# Antibody substitutions against a SAM domain-containing protein

The target was a SAM domain-containing protein from Pancrustacea, possibly a single domain of it: MVEEGINPAVPRTKSKTTRPRPVYLWNVLDVQKWLRRHCSDYYQQYYEKFLMHDITGKTLLRINENSLRRIGIDNEQHRTYIWREIMKLHLKTDMLELKDIERRSNMKLD

Starting antibody Fv, numbered sequentially along each chain: VH: QVQLLESGAVLARPGTSVKISCKASGFTITDYYMHWVKQRPGQGLEWIGGNIPYDDKIMYDPKFQGRVTITADTSTSTVFMELSSLRSEDTAVYYCAREDSSQFDYWGQGTLVTVSS VL: DIQMTQSPSSLSASVGDRVTITCKASQDIHKSLSWYQQKPEKAPKSLIYYANKLADGVPSRFSGSGSGTDYTLTISSLQPEDFATYYCLQDYSDVWTFGGGTKVEIK

Computed backbone of the complex, before any changes:
């Protein structure tokens, strides 16, 4: 099993040419790829529920644990895990926005 | 409107490197995923590598053994692919492609690279 | 790596024929499969994505189906402009894999 995110023991391919597509631009299929990669233990069980509710990146960023229950994720431990992965996505999104603000400030765009 | 314009054909010697450009117009390249695809004469399509939507990584087919580097310059809206340690089997047409909705919806015209012995 | 076995490698057909091309994946790819058409000396063109969704501007005679490991491209009534080579692509894994291609020729 390949661990996701930062893992000092198992390096992944790491070459970056541009900033990643912002999560709020993710379509339904981008969310599917994220779910498969970052929620792999639960992907088989729940991917159709995300598809049936047309979960885009914008929707994903607004989801909470109650939303996960409403779309059919009845197991509390599964909801907690998936919710934590969504929270990591929030943090990554916020960090990228802060870097953009800092970059613009340093560039003196006026 | 959307266009991907690749750099011209290249004649190269074995053991050297080539860098191909793909200039995008009609869209913001950071809003989409950019990939490269190889096709040897008379052969099928082979995926080389591209951006991954869920991470800020570029993935490569390991068949290229770390000989490929994909980069971009957002200020010129250009994506690049550099292939090093050229071999005769690298003689091929190289396409850049834009990915949206898990499909390659726009393609460059292709760049022929010929590796002469 | 996920292997994609595309069949047949070539076929001959007449205008008006129903044509069926298959791709078999070495593991479940959860409909993460697209189909492309390529004519000689041209870049490929998207036909189908996510197994059964028609790409923009593609005629309705093209359709896709399948799930799990088995996927099919169907051309319901072959037209003269449909003589081309067709490729499937899986995008389920981190390394994407094309099928070997199917050349559709005039009989």
């Amino acid at each position: 099993m390949v661990e996701e995110g930062i893992n000092p023991a198992v390096p992944r391919t790491k070459s970056k040419t541009t900033r990643p597509r912002p999560v709020y631009l993710w379509n339904v299929l981008d969310v599917q790829k994220w779910l498969r990669r970052h929620c792999s233990d639960y992907y088989q069980q729940y991917y159709e529920k995300f598809l049936m509710h047309d979960i885009t990146g914008k929707t994903l960023l607004r989801i909470n644990e109650n939303s996960l229950r409403r779309i059919g994720i009845d197991n509390e431990q599964h909801r907690t895990y998936i919710w934590r992965e969504i929270m990591k996505l929030h943090l990554k999104t916020d960090m990228l926005e802060l870097k953009d603000i800092e970059r613009r400030s340093n560039m003196k765009l006026d | 409107q959307v266009q991907l314009l690749e750099s011209g054909a290249v004649l190269a010697r074995p053991g050297t490197s080539v860098k191909i450009s793909c200039k995008a117009s009609g869209f913001t390249i950071t809003d989409y995923y950019m990939h490269w695809v190889k096709q040897r004469p008379g052969q099928g399509l082979e995926w080389i590598g591209g951006n991954i939507p869920y991470d800020d990584k570029i993935m490569y087919d390991p068949k290229f053994q770390g000989r490929v580097t994909i980069t971009a310059d957002t200020s010129t809206s250009t994506v690049f692919m550099e292939l090093s340690s050229l071999r005769s089997e690298d003689t091929a047409v190289y396409y850049c492609a834009r990915e949206d909705s898990s499909q390659f919806d726009y393609w460059g015209q292709g760049t022929l690279v010929t590796v002469s012995s | 790596d996920i292997q994609m076995t595309q069949s047949p490698s070539s076929l001959s057909a007449s205008v008006g024929d129903r044509v069926t091309i298959t791709c078999k994946a070495s593991q479940d790819i959860h409909k993460s499969l697209s189909w492309y058409q390529q004519k000689p000396e041209k870049a490929p063109k998207s036909l189908i994505y996510y197994a059964n969704k028609l790409a923009d501007g593609v005629p309705s005679r093209f359709s896709g189906s399948g799930s799990g490991t088995d996927y099919t491209l169907t051309i319901s009534s072959l037209q003269p402009e449909d003589f081309a080579t067709y490729y499937c692509l899986q995008d389920y894994s981190d390394v994407w894999t094309f099928g070997g291609g199917t050349k559709v020729e005039i009989k």

Every structure, and every gain, loss or lack of change described here, was estimated by computation rather than measured.

## Variant 1

Heavy-chain I52N + light-chain Y92V was predicted to be severely damaging relative to the starting design, the first reference. In CDR-L3, Tyr92 had rested against target Arg36 and made a backbone hydrogen bond with it, while Ile52 in CDR-H2 had no consistent contact. Valine offers less packing surface than tyrosine, but the variant could not be placed reliably and neither substitution was isolated.

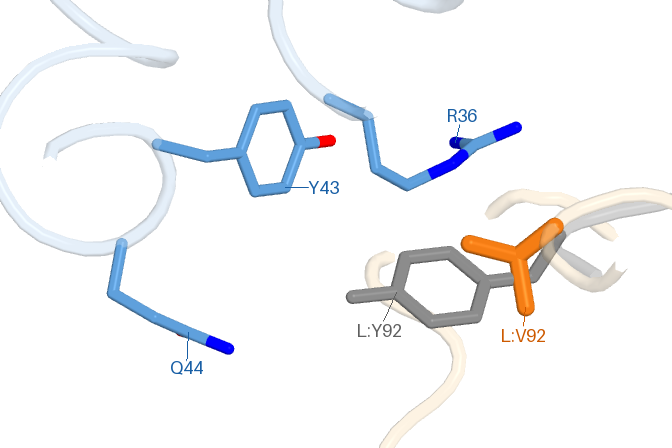
Light-chain Y92V overlaid on the reference pose near target Arg36, Tyr43 and Gln44, with the old side chain gray, the new one orange and target residues blue. Only one of the repeated predictions is pictured each time, with dashes for its possible hydrogen bonds; the text counts only contacts that most of the models share.

## Variant 2

Heavy-chain I52N + Y54D, with light-chain W96Y, was predicted to be highly damaging. Tyr54 in CDR-H2 had lain against target Lys33, Trp34, Arg37 and His38, whereas Trp96 in CDR-L3 only grazed Lys33. Aspartate suits that patch in charge but lacks a broad ring, a possible cost that the uncertain pose could not confirm.

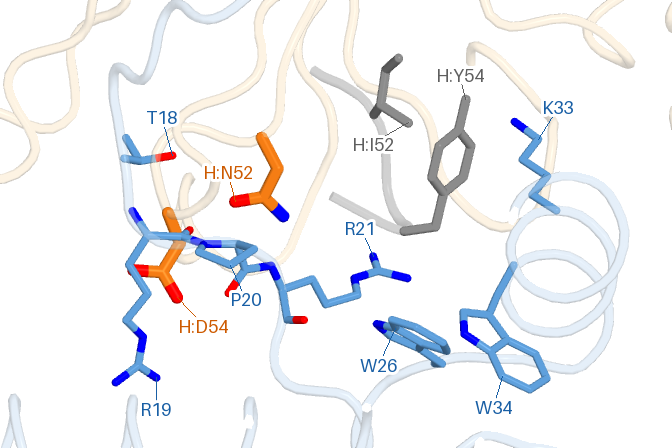
Heavy-chain Y54D + I52N overlaid on the reference pose near target Pro20, Arg21, Lys33 and Trp34.

## Variant 3

For light-chain Y49T + Y92P, the predicted effect was damaging. Framework Tyr49 had covered target Leu29, and threonine has much less nonpolar reach. Proline at 92 removed the ring beside target Arg36 and may have distorted the backbone that hydrogen-bonded to it. No dependable pose emerged.

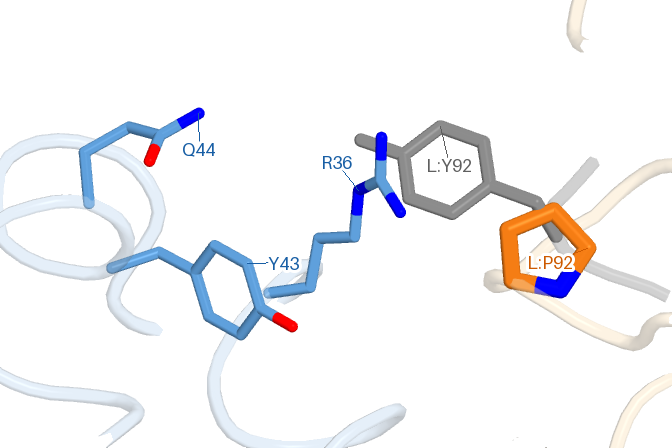
Light-chain Y92P with target Arg36, Tyr43 and Gln44.

## Variant 4

Light-chain Y92K + D94T was predicted to be damaging. Asp94 in CDR-L3 had formed a salt bridge with target Arg37, which neutral threonine cannot do, and lysine added positive charge where Tyr92 had met target Arg36. A poorer charge match seemed plausible, although the new contacts were unresolved.

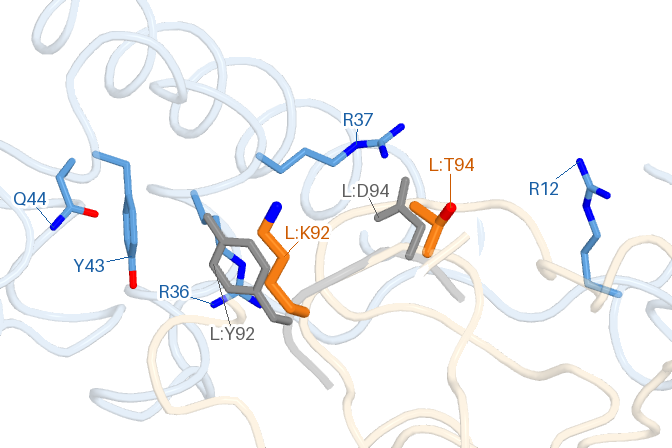
Light-chain Y92K + D94T with target Arg36, Arg37, Tyr43 and Gln44.

## Variant 5

Heavy-chain D31E + I52N, with light-chain H30Y, was predicted to be advantageous and became the reference. In CDR-L1, Tyr30 kept histidine's contacts with target Tyr43 and Tyr47 and its hydrogen bond to Gln44, and now lay against Gln44 too. The larger ring may have filled this aromatic patch better.

Glu31 in CDR-H1 preserved the backbone hydrogen bond to target Arg21 and the contact with Leu25. Asn52 brushed target Pro20 and Arg37, and in the shifted pose heavy-chain Asn51 hydrogen-bonded to target Thr18. Credit could not be divided, but I52N, present in two earlier losses, was evidently acceptable here.

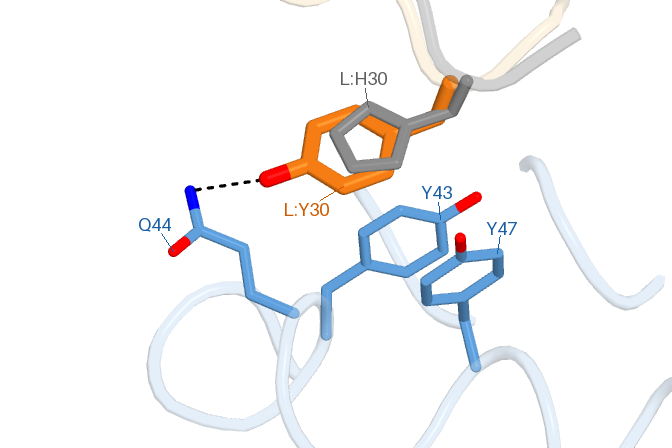
Light-chain H30Y with target Tyr43, Gln44 and Tyr47.

## Variant 6

The prediction for heavy-chain T30D + light-chain K31Y was advantageous, and both were carried into the new reference. Asp30 in CDR-H1, like threonine, only skimmed the target loop from Arg19 to Pro22. Tyr31 in CDR-L1 lightly touched target Tyr47, where lysine had no lasting contact. The pose moved, and these faint contacts explained little. A more negative binder may have suited the basic surface.

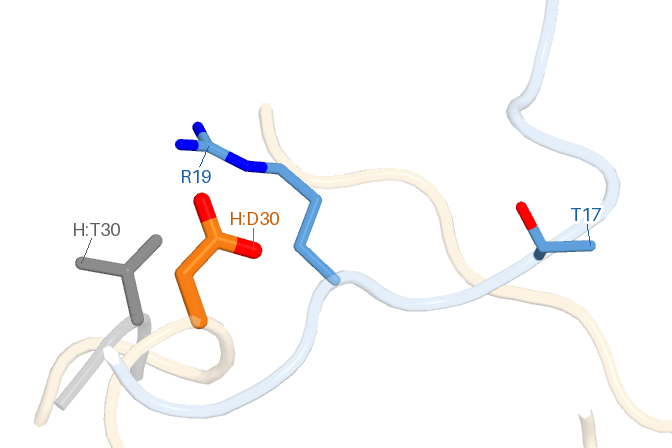
Heavy-chain T30D with target Thr17 and Arg19.

## Variant 7

Heavy-chain Y32F + Y54D + D100K was predicted to be strongly damaging. Asp100 in CDR-H3 had formed a salt bridge with target Arg21, so lysine could have turned attraction into repulsion. The Tyr54 ring was also lost, while Tyr32 in CDR-H1, marginally touching Arg21, lost just its hydroxyl. The pose was too uncertain to single out a cause.

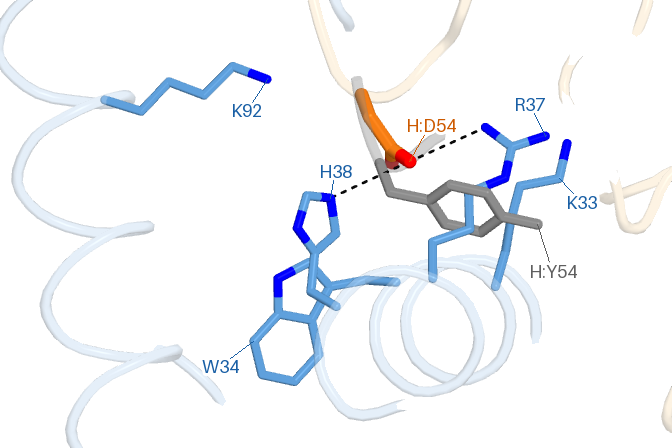
Heavy-chain Y54D with target Lys33, Trp34, Arg37 and His38.

## Variant 8

Together, heavy-chain E31W + light-chain Y92W were predicted to be severely damaging. Glu31 had sat against target Leu25 and Arg21, and Tyr92 against target Arg36, each with a backbone hydrogen bond to its arginine. Tryptophan's bulk might have displaced either, but no trustworthy pose was available to check.

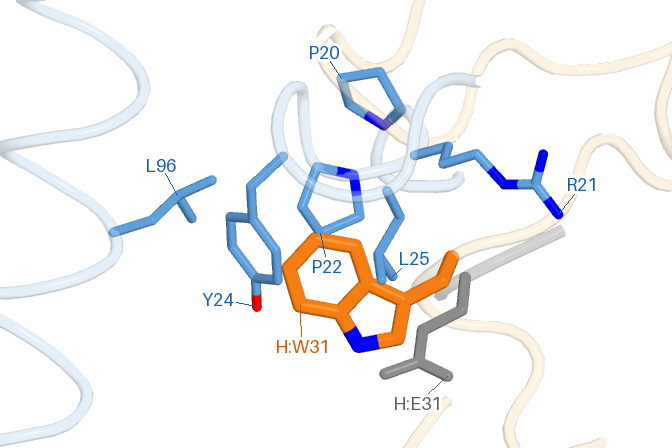
Heavy-chain E31W overlaid on the reference pose near target Pro20, Arg21, Pro22 and Leu25.

## Variant 9

Heavy-chain Y54R + S102I gave a highly damaging prediction. Arginine replaced a ring that had nestled among target Lys33, Arg37 and His38, probably an unwelcoming place for positive charge. Isoleucine added bulk in CDR-H3, where serine had just reached target Leu29 and Lys33. The complex could not be modelled with confidence.

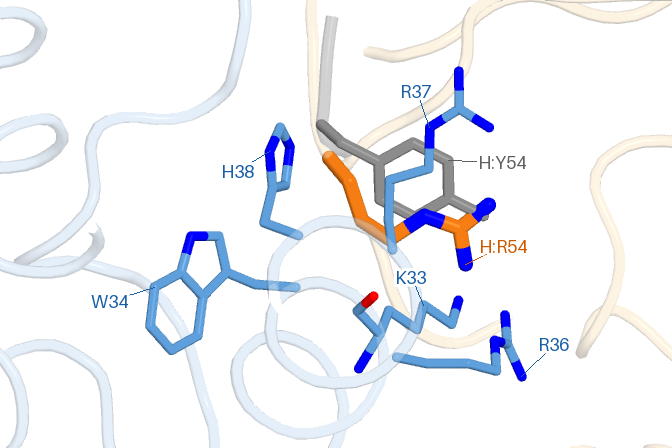
Heavy-chain Y54R with target Lys33, Trp34, Arg37 and His38.

## Variant 10

Heavy-chain Y33Q + S101D was predicted to be tolerated, with essentially no change, and was not kept. Tyr33 in CDR-H1 had leaned on target Arg21 and Asp30 and hydrogen-bonded to the latter, whereas glutamine only grazed them. Asp101 in CDR-H3 retained serine's hydrogen bond to target Asn27. New contacts may have compensated: heavy-chain Pro53 met target Asp30 and made a backbone hydrogen bond with Arg21, and heavy-chain Tyr54 reached target Trp26.

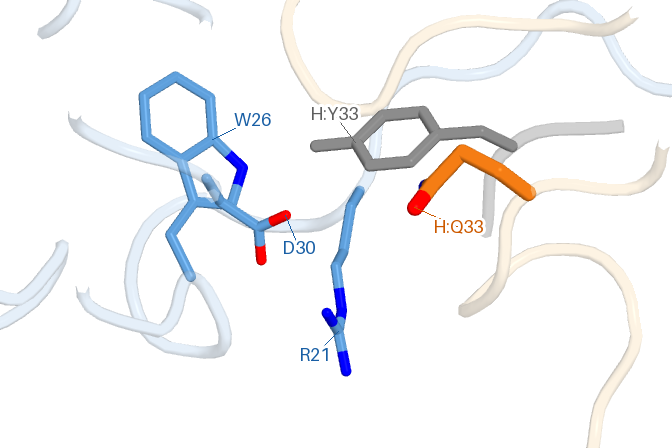
Heavy-chain Y33Q with target Arg21, Trp26 and Asp30.

## Variant 11

Heavy-chain I58L + light-chain Y30D was predicted to be strongly damaging. The CDR-H2 substitution was conservative, at a position scarcely touching target Thr18. Aspartate, however, replaced the ring lying across target Tyr43, Gln44 and Tyr47 with a small charged group. That made it the likelier cause, though the pose was unresolved.

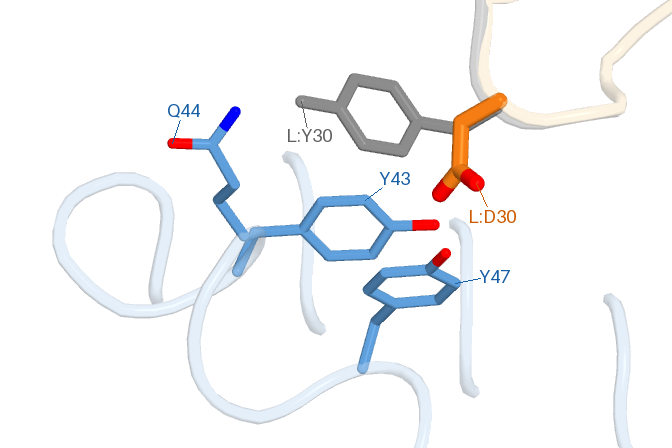
Light-chain Y30D overlaid on the reference pose near target Tyr43, Gln44 and Tyr47.

## Variant 12

With heavy-chain Y54D + E99L and light-chain Y92V, the predicted effect was severely damaging. Asp54 traded tyrosine's packing for a salt bridge with target Arg37, hydrogen bonds with His38 and Lys92, and contact with Trp26. In CDR-H3, Leu99 lost glutamate's salt bridge to target Lys33. Val92 still touched target Arg36, without the backbone hydrogen bond.

Elsewhere, heavy-chain Tyr33, Asp55 and Asp56 gained contacts with target Arg21, Arg37 and Pro20, respectively. However, heavy-chain Asp100 lost its bridge to Arg21, heavy-chain Glu31 left target Leu25, and light-chain Tyr30 lost its hydrogen bond to target Gln44. The new interactions apparently could not repay the losses.

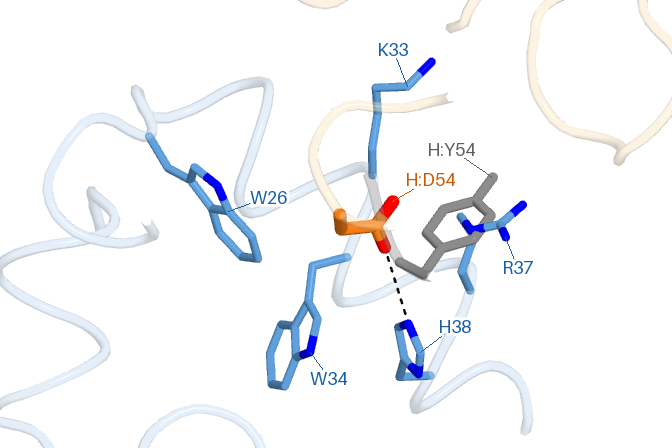
Heavy-chain Y54D with target Trp26, Lys33, Trp34, Arg37 and His38.

## Variant 13

Heavy-chain Y32A, with light-chain Y30W + Y92K, was predicted to be highly damaging. Alanine removed a ring at the fringe of target Arg21, tryptophan enlarged the one against target Tyr43, Gln44 and Tyr47, and lysine again faced target Arg36. Without a reliable pose, crowding and repulsion remained guesses.

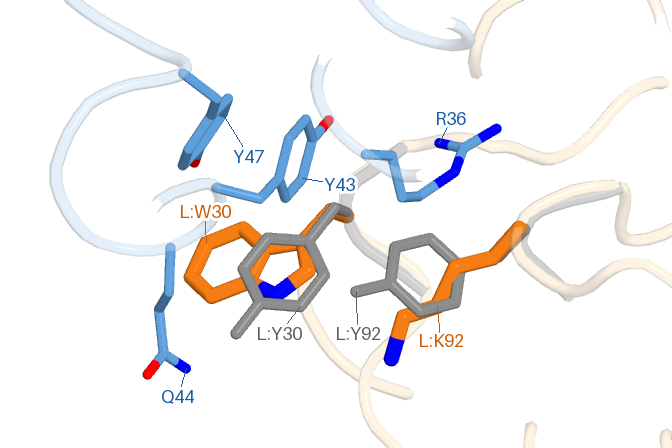
Light-chain Y30W + Y92K overlaid on the reference pose near target Arg36, Tyr43, Gln44 and Tyr47.

## Variant 14

The combination of heavy-chain Y33R + D100E and light-chain Y50R was predicted to be severely damaging, and its placement was uncertain. Arg33 might have paired with target Asp30, but also brought positive charge toward target Arg21. In CDR-L2, Arg50 replaced a ring covering nonpolar target Leu29. Glu100 preserved the charge that had paired with Arg21, making it the least likely culprit.

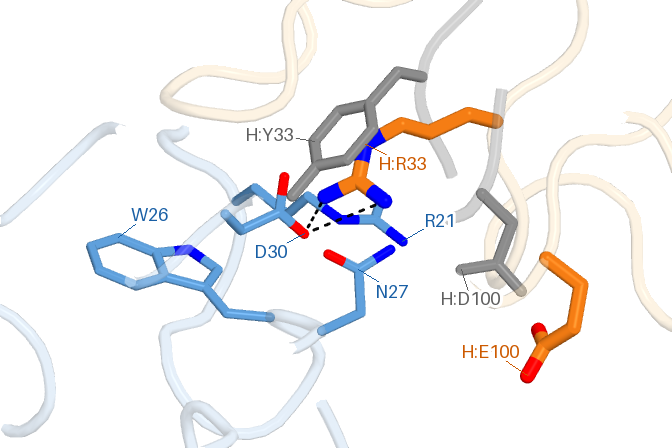
Heavy-chain Y33R + D100E with target Arg21, Trp26, Asn27 and Asp30.

## Variant 15

Heavy-chain D30Y + D100I was predicted to be tolerated, ranking about level with the reference, which stayed. Tyr30 settled against target Arg19, which aspartate had only skimmed. Ile100 gave up the salt bridge to target Arg21, keeping faint contact with it and Asn27. The changes may have offset each other, and the bridge was evidently dispensable in this context.

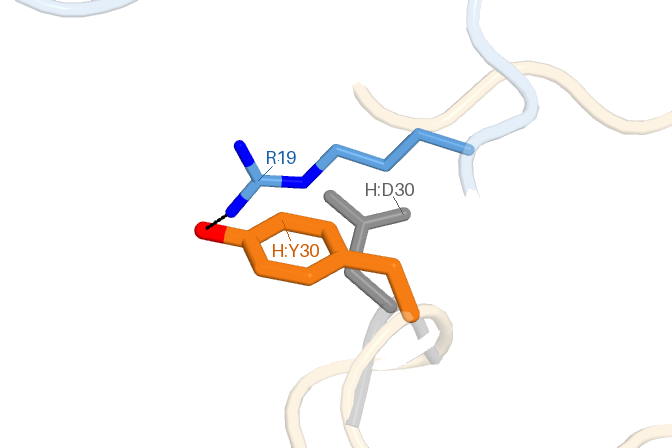
Heavy-chain D30Y near target Arg19, with the reference binder overlaid on the new pose.

## Variant 16

Heavy-chain Y32N + D100E was predicted to be advantageous and became the reference. Asn32 touched target Arg21 as lightly as tyrosine had, and the longer Glu100 maintained the salt bridge to it. The benefit may have come from the accompanying shift in pose. Heavy-chain Ile29 now met target Thr18, Asp30 hydrogen-bonded to the backbone of target Arg19, and Glu31 made a backbone-to-backbone hydrogen bond with Arg19 while leaving target Leu25.

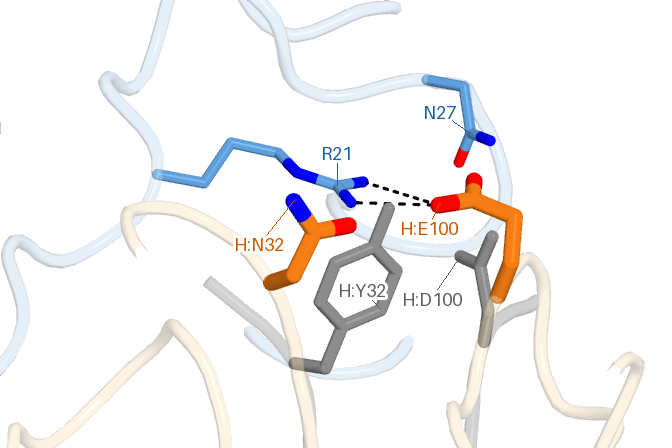
Heavy-chain D100E + Y32N with target Arg21 and Asn27.

## What the predictions favored

Variant 16 was the best overall, predicted to be far better than the start, with a moderately confident interface. It carried heavy-chain T30D + D31E + Y32N + I52N + D100E and light-chain H30Y + K31Y.

Final sequence: VH: QVQLLESGAVLARPGTSVKISCKASGFTIDENYMHWVKQRPGQGLEWIGGNNPYDDKIMYDPKFQGRVTITADTSTSTVFMELSSLRSEDTAVYYCAREESSQFDYWGQGTLVTVSS VL: DIQMTQSPSSLSASVGDRVTITCKASQDIYYSLSWYQQKPEKAPKSLIYYANKLADGVPSRFSGSGSGTDYTLTISSLQPEDFATYYCLQDYSDVWTFGGGTKVEIK

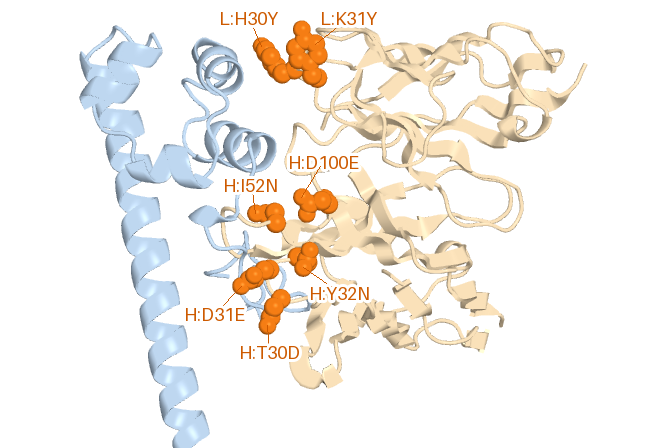
The final complex, with the target pale blue, the binder pale orange and side chains that differ from the start as orange spheres.

The predictions favored acidic side chains opposite the target's basic ones. Heavy-chain Asp30, Glu99 and Glu100 paired with target Arg19, Lys33 and Arg21, respectively, and light-chain Asp94 with target Arg37. Hydrogen bonds tied heavy-chain Glu31 and Ser101 to the target loop at Arg19, Arg21 and Asn27, and light-chain Ser32, Asp91 and Tyr92 to target Arg36.

Tyrosines supplied much of the packing: light-chain 30 and 31 at the target patch around Tyr47, light-chain 49 and 50 over Leu29, light-chain 92 against Arg36 and Tyr43, and heavy-chain 54 across Lys33, Trp34, Arg37 and His38. Heavy-chain 30, 33, 100 and 101 appeared more flexible, accepting some alternatives in pairs.

Since substitutions always came in combination, the cautions were inferences too. The predictions favored keeping tyrosine at heavy-chain 54 and light-chain 92, where every replacement accompanied a loss, and at light-chain 30. They argued against adding lysine or arginine near the basic surface, introducing bulky tryptophans, or trading a well-seated ring for aspartate on charge alone.